# A nanobody against a 4-vinyl reductase domain

The binder covers a largely helical surface of a 4-vinyl reductase (4VR) domain-containing protein from Thermoprotei, where exposed hydrophobic side chains lie among charged ones. It is a 124-residue nanobody, and all three of its CDR loops reach the target. Every structure and binding outcome here comes from prediction, and none has been measured.

Target sequence: MSNPLSTDDISMELSRALRLWRSIAIKELELRVPPRVGGLGIGEVREGLGISSRPFFTKVFGSDNLTSIMRSVIKSLGRFGEGIKYLATYTSGYELGRRLVTSGIIRSLDDLPIAFVANGIGLVDVIKESLNRMVINIYECLSCYASKPVGKTMCWFEAGALRGVLESLYKNNKVKEKECWGLGYSFCSFIVEFE

Starting nanobody: DVQLVESGGGLVQPGGSLRLSCAYSGSFLLINSMDWYRQAPGKERELVAGIKHSVITQADSTNYADSVKGRFTISRDSAKNTVYLQMNSLKPEDTAVYYCNARVIIKLEEYNYWGQGTQVTVSS

Numbering runs sequentially along each chain and follows no antibody scheme. Each design is made from, and compared with, the best one so far, which I call the baseline.

## CDR2 against the helices

The first design carries V55W, and its predicted binding outlook is positive. The binder's Val55 rests against target Leu14, Pro113 and Ile114. Tryptophan keeps the first two, trades Ile114 for Ser11 and makes a backbone hydrogen bond to target Asp110, as does its neighbour Ile56. The binder's His53 loses its hold on target Ser11, Met12 and Ser15, but a larger hydrophobic side chain and a better anchored loop plausibly outweigh that. V55W joins the baseline.

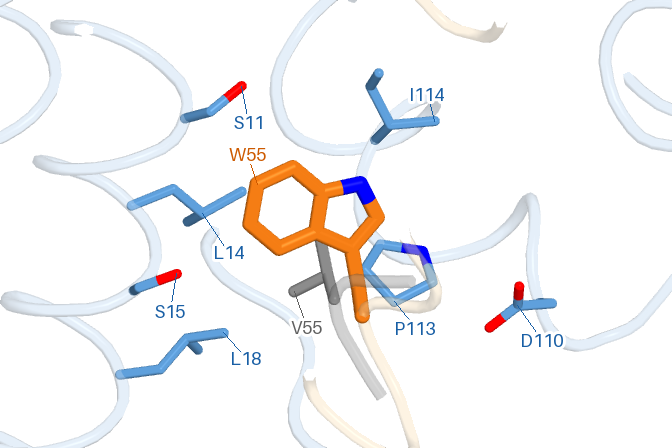
V55W near target Ser11, Leu14, Asp110 and Pro113, with the old side chain gray, the new one orange and target residues blue. Each close-up shows one of several predicted models, with close polar atoms joined by dashes; the text counts only contacts that most of the models share.

## CDR1 and the hydrophobic patch

For L29F with L30F, predicted binding is much lower. In CDR1, Leu29 only grazes target Thr7 and Ile10, while Leu30 nestles among Ile10, Ile114, Val117 and Ala118. The variant has no reliable modelled placement. A ring may be too bulky for the hollow around position 30, though either change could be responsible.

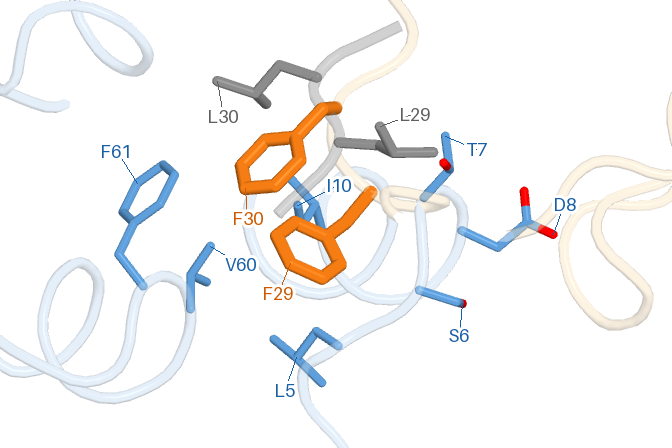
L29F and L30F overlaid on the earlier pose, near target Thr7, Ile10, Val60 and Phe61.

The I31N design is expected to bind far less tightly than the baseline. The binder's Ile31 just brushes target Ile114, and asparagine makes no lasting contact. Binder Leu30 slips off target Val117 and both backbone hydrogen bonds to Asp110 disappear, although binder Arg103 gains a salt bridge to target Asp111. I suspect the isoleucine supports the loop's shape in a way a polar residue cannot.

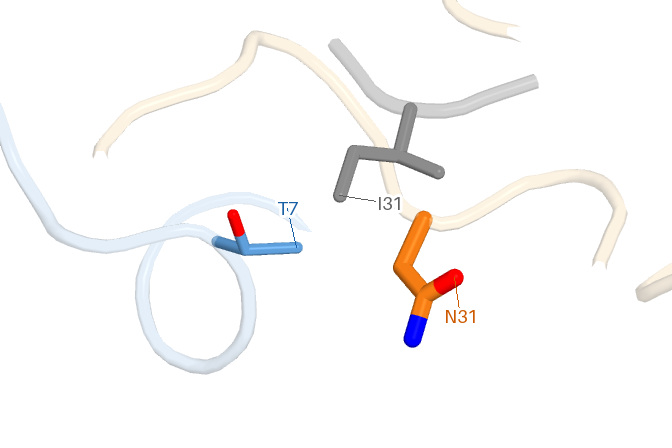
I31N, shown with target Thr7.

## Position 108 in CDR3

L108Y sends predicted binding sharply downward. The binder's Leu108 lightly touches target Leu96, Ile105 and Asn119, and with tyrosine the complex cannot be placed with confidence. This mostly hydrophobic edge may lack room for a rigid ring with a polar tip.

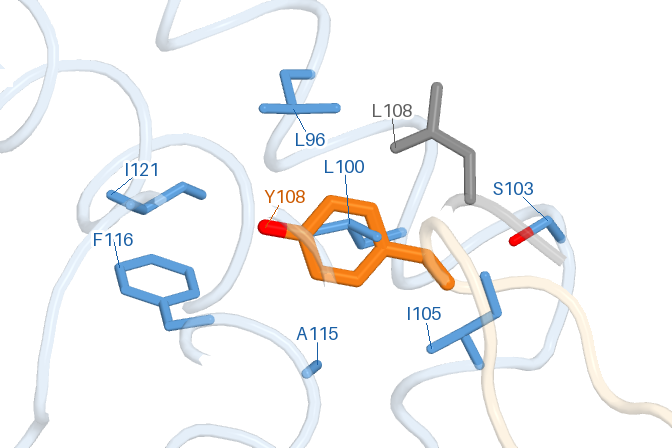
L108Y overlaid on the earlier pose, near target Leu96, Leu100, Ile105 and Phe116.

## CDR1 and CDR2 across the central surface

With L29F and L30G in place, the target is predicted to be engaged far worse than by the baseline, and no dependable pose emerges. Glycine removes the side chain that fills the space between target Ile10, Ile114, Val117 and Ala118, and probably loosens the loop. However, L29F is present both here and in the design with L30F, so it could account for both results.

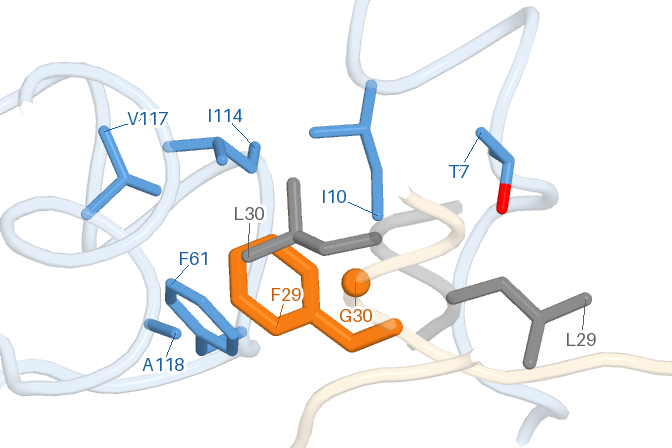
L29F and L30G near target Thr7, Ile10, Ile114, Val117 and Ala118.

Given L29P and W55A, the binder is predicted to bind much worse. Again the modelled placement is uncertain. Proline restricts the CDR1 backbone beside target Thr7 and Ile10 and removes an amide hydrogen, while alanine can cover little of what Trp55 covers on target Ser11, Leu14 and Pro113. Either could be costly, and this design cannot separate them.

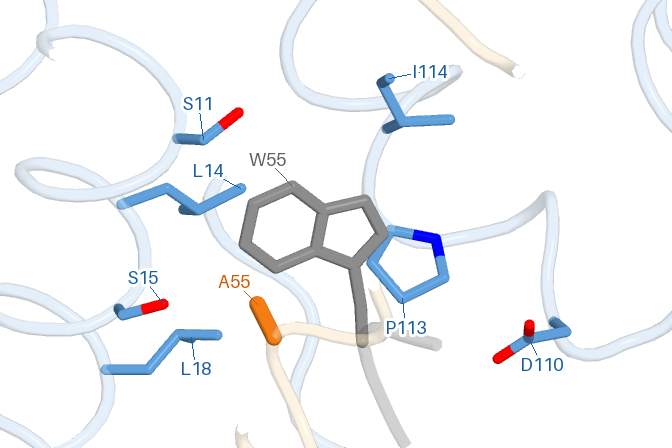
W55A overlaid on the earlier pose, near target Ser11, Leu14, Asp110 and Pro113.

## CDR3 beside target Leu96 and Arg107

The predicted outlook for L108T is negative. Threonine keeps leucine's glancing contacts with target Leu96, Ile105 and Asn119 and adds one with Leu100, while over in CDR2, Trp55 loses its backbone hydrogen bond to target Asp110. The local contacts explain little, but a shorter, more polar side chain may suit these hydrophobic neighbours less well.

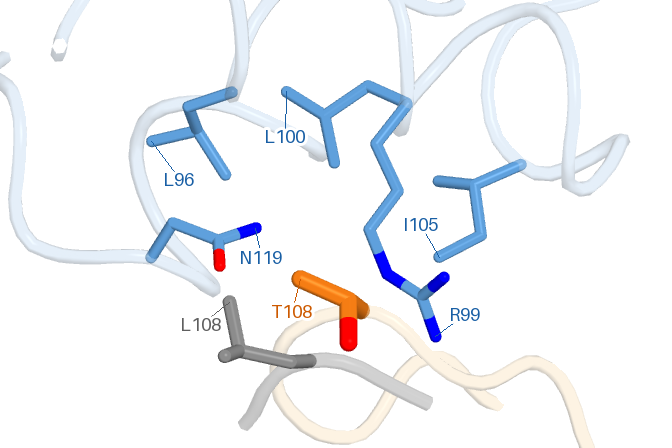
L108T near target Leu96, Leu100, Ile105 and Asn119.

For L108R, computed binding is far lower, with no trustworthy pose. Arginine would bring a long, charged side chain to the edge formed by target Leu96 and Ile105. Taken with tyrosine and threonine, this suggests that the site prefers a medium-sized aliphatic residue, however light its contacts look.

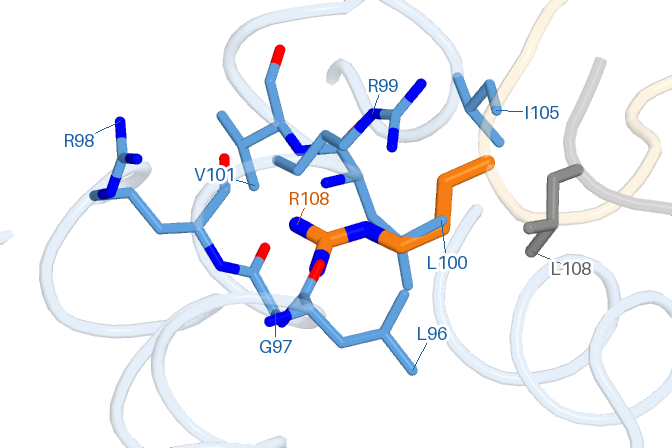
L108R overlaid on the earlier pose, near target Leu96, Arg99, Leu100 and Ile105.

The R103K design is predicted to bind about as tightly as the baseline. The binder's Arg103 lies close to target Arg107, a pairing of like charges. Lysine stays positive but has no persistent target contact, and binder Ile105 loses touch with target Ile114. These small shifts may cancel, and the baseline keeps arginine.

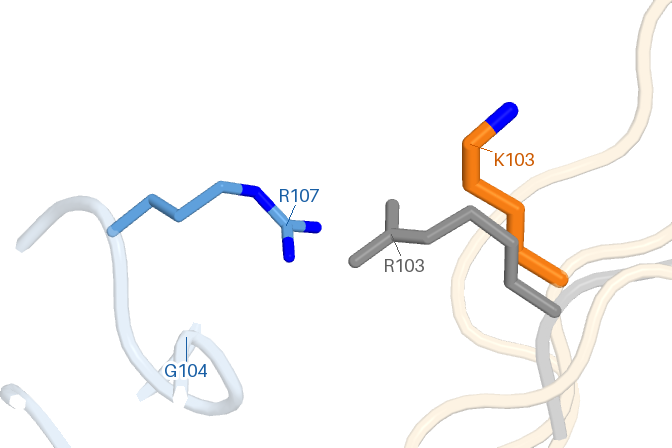
R103K near target Gly104 and Arg107.

R103S moves predicted binding downward. Serine removes the charge beside target Arg107, which might seem helpful, and makes no stable contact of its own. Binder Ile105 again leaves target Ile114, but that also happens with lysine, so it cannot explain the difference. Length or positive charge appears to be useful at position 103.

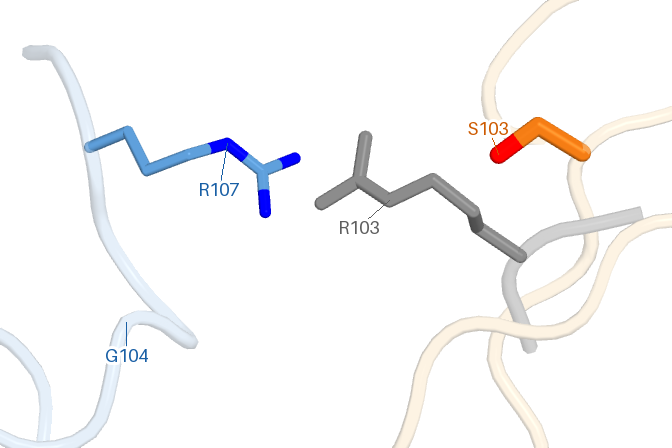
R103S near target Gly104 and Arg107.

## The target's N-terminal segment and its surroundings

With F28V and W55M together, the target is predicted to be engaged better than by the baseline. In CDR1, Phe28 lies against target Val60 and Phe61, and valine keeps only Phe61. In CDR2, methionine retains tryptophan's contacts with target Ser11, Leu14 and Pro113 and adds Ser15. The backbone hydrogen bonds to target Asp110 go, but binder Leu29 gains a main-chain hydrogen bond with target Asp8, and binder Gln58 gains a hydrogen bond to Ser15. Slimmer side chains may let the loops settle more closely, though neither change can be credited alone. Both enter the baseline.

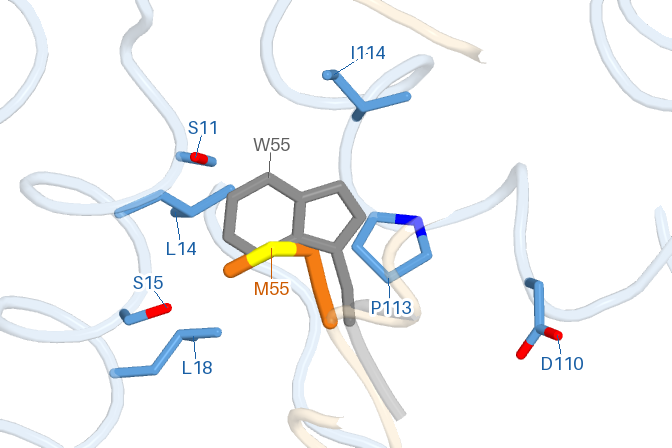
W55M near target Ser11, Leu14, Ser15 and Pro113.

If the binder is given S27V, it is predicted to bind worse. Ser27 in CDR1 has no regular partner on the target, and valine merely skims Pro4. Binder Leu29 shifts from target Asp8 to Thr7. The branched side chain may disturb the loop while burying too little surface to compensate.

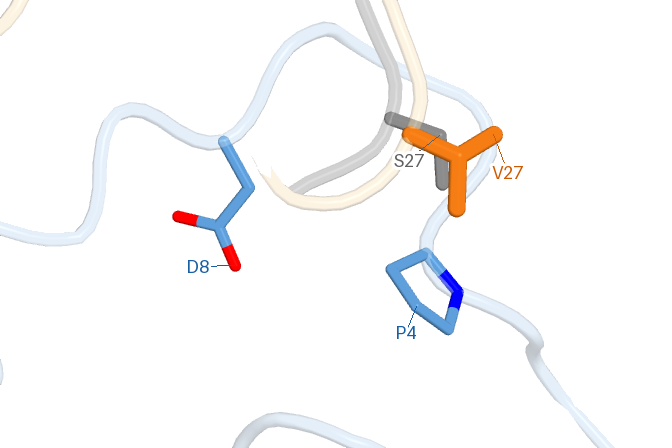
S27V near target Pro4 and Asp8.

The predicted outlook for R103N is strongly negative. Asparagine gives up arginine's position near target Arg107 and finds no consistent partner, while in CDR1, Leu29 loses its main-chain hydrogen bonds with target Asp8 and Ile10. The contacts do not show how the effect travels that far. Still, both shorter, neutral replacements fare worse while lysine holds level, which points to a long basic residue, perhaps because target Asp111 is within reach.

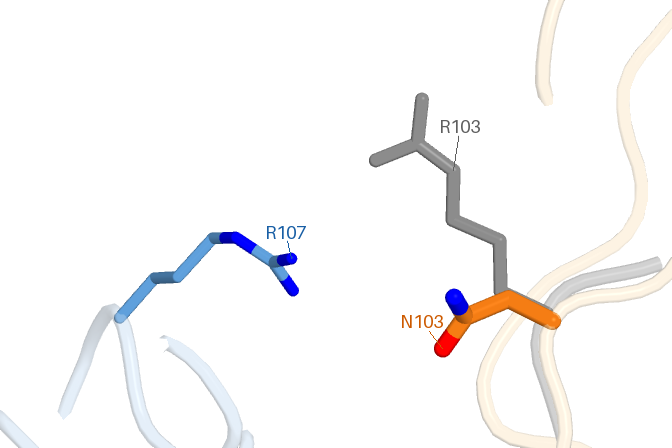
R103N beside target Arg107.

## The loops around target Asp110 and Ile114

For L30I, predicted binding is higher. Isoleucine touches the same target residues as leucine does in this baseline: Ile10, Phe61, Ile114 and Ala118. The gains lie elsewhere, as binder Asn32 and Ile105 both close onto target Ile114. Branching nearer the backbone may seat CDR1 better while keeping the same hydrophobic volume. L30I is carried forward.

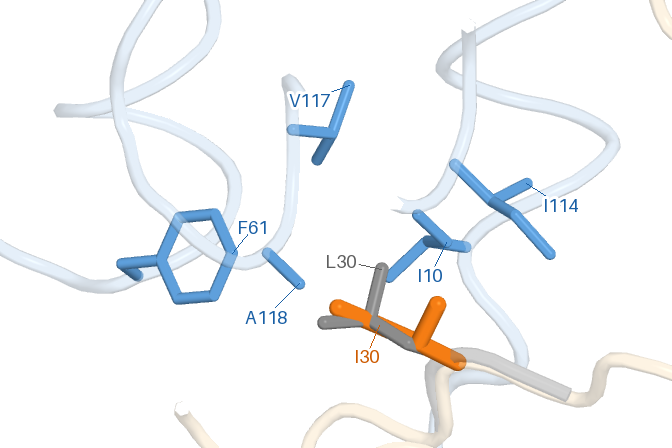
L30I among target Ile10, Phe61, Ile114, Val117 and Ala118.

The S54R design is expected to bind far less tightly than the baseline. Ser54 in CDR2 hydrogen-bonds to target Asp110, and arginine lies against that aspartate and forms a salt bridge with it. CDR2 also gains some packing on target Ser11 and Asp110. However, binder Leu29 loses its main-chain bond to Asp8, Ile30 leaves Ile114 and Gln58 releases Ser15. The long side chain seems to win its ion pair by displacing the rest of the interface.

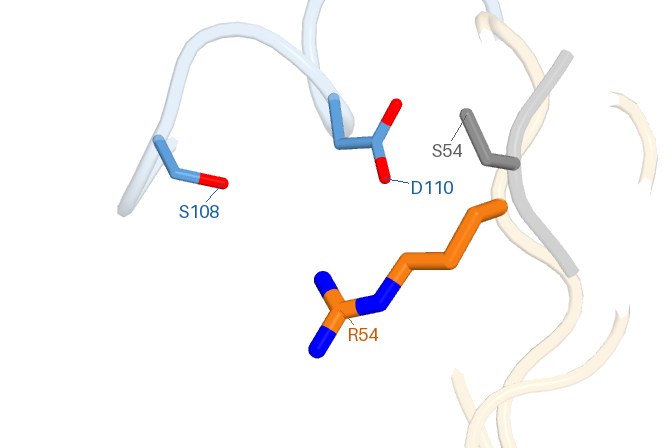
S54R near target Ser108 and Asp110.

L29Y with I31H sends predicted binding steeply downward, leaving no convincing pose. In the baseline, binder Leu29 pairs its main chain with target Asp8 and Ile10, and Ile31 lightly meets Asp9 and Ile114. Two polar rings could distort the stretch of CDR1 that makes this pairing, although their separate effects are unknown.

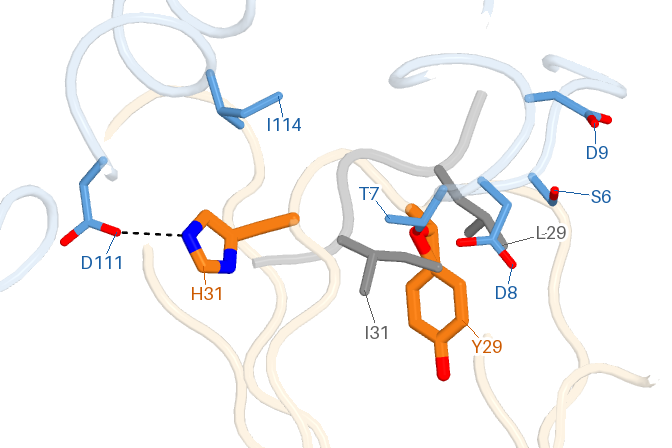
L29Y and I31H near target Thr7, Asp8, Asp9 and Ile114.

## What this target wants

The best design overall carries F28V, L30I and V55M. It is predicted to bind far better than the starting nanobody, with moderate confidence in the modelled interface.

Final sequence: DVQLVESGGGLVQPGGSLRLSCAYSGSVLIINSMDWYRQAPGKERELVAGIKHSMITQADSTNYADSVKGRFTISRDSAKNTVYLQMNSLKPEDTAVYYCNARVIIKLEEYNYWGQGTQVTVSS

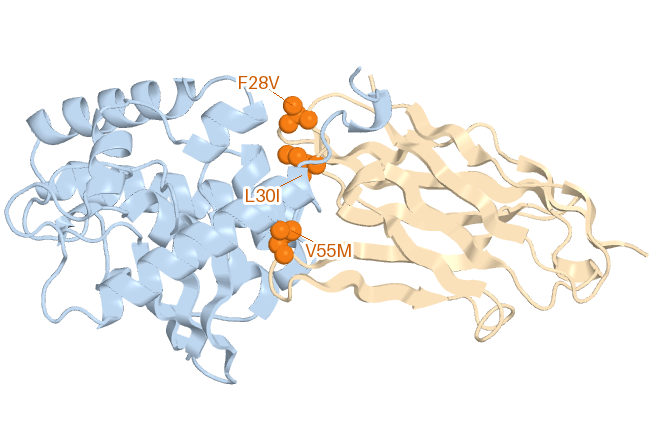
The final complex, with the target pale blue, the binder pale orange and side chains that differ from the start as orange spheres.

The predictions favor aliphatic side chains on the target's hydrophobic surface. In CDR1, that means isoleucine at position 30 against target Ile10, Phe61, Ile114 and Ala118, with the Leu29 main chain paired to target Asp8 and Ile10 and with Ile31 retained. In CDR2, position 55 suits a sizeable hydrophobic residue over target Leu14 and Pro113, and Ile56 covers Leu109, Pro113 and Val126. Methionine at 55 does best, though it is tested only alongside Val28, which meets target Phe61.

Around this core, the predictions favor small polar Ser54 against target Asp110, Ser27 left alone, a long basic residue at 103 and leucine at 108. The modelled complex also has salt bridges from binder Lys52, Arg76 and Glu110 to target Asp111, Asp9 and Arg107 respectively, although none of these is varied.

They disfavor arginine at 54, short neutral residues at 103, asparagine at 31, and bulkier or more polar residues at 108. Every paired change that replaces Leu29 also fares badly, so rings, glycine and proline in that stretch of CDR1 deserve caution.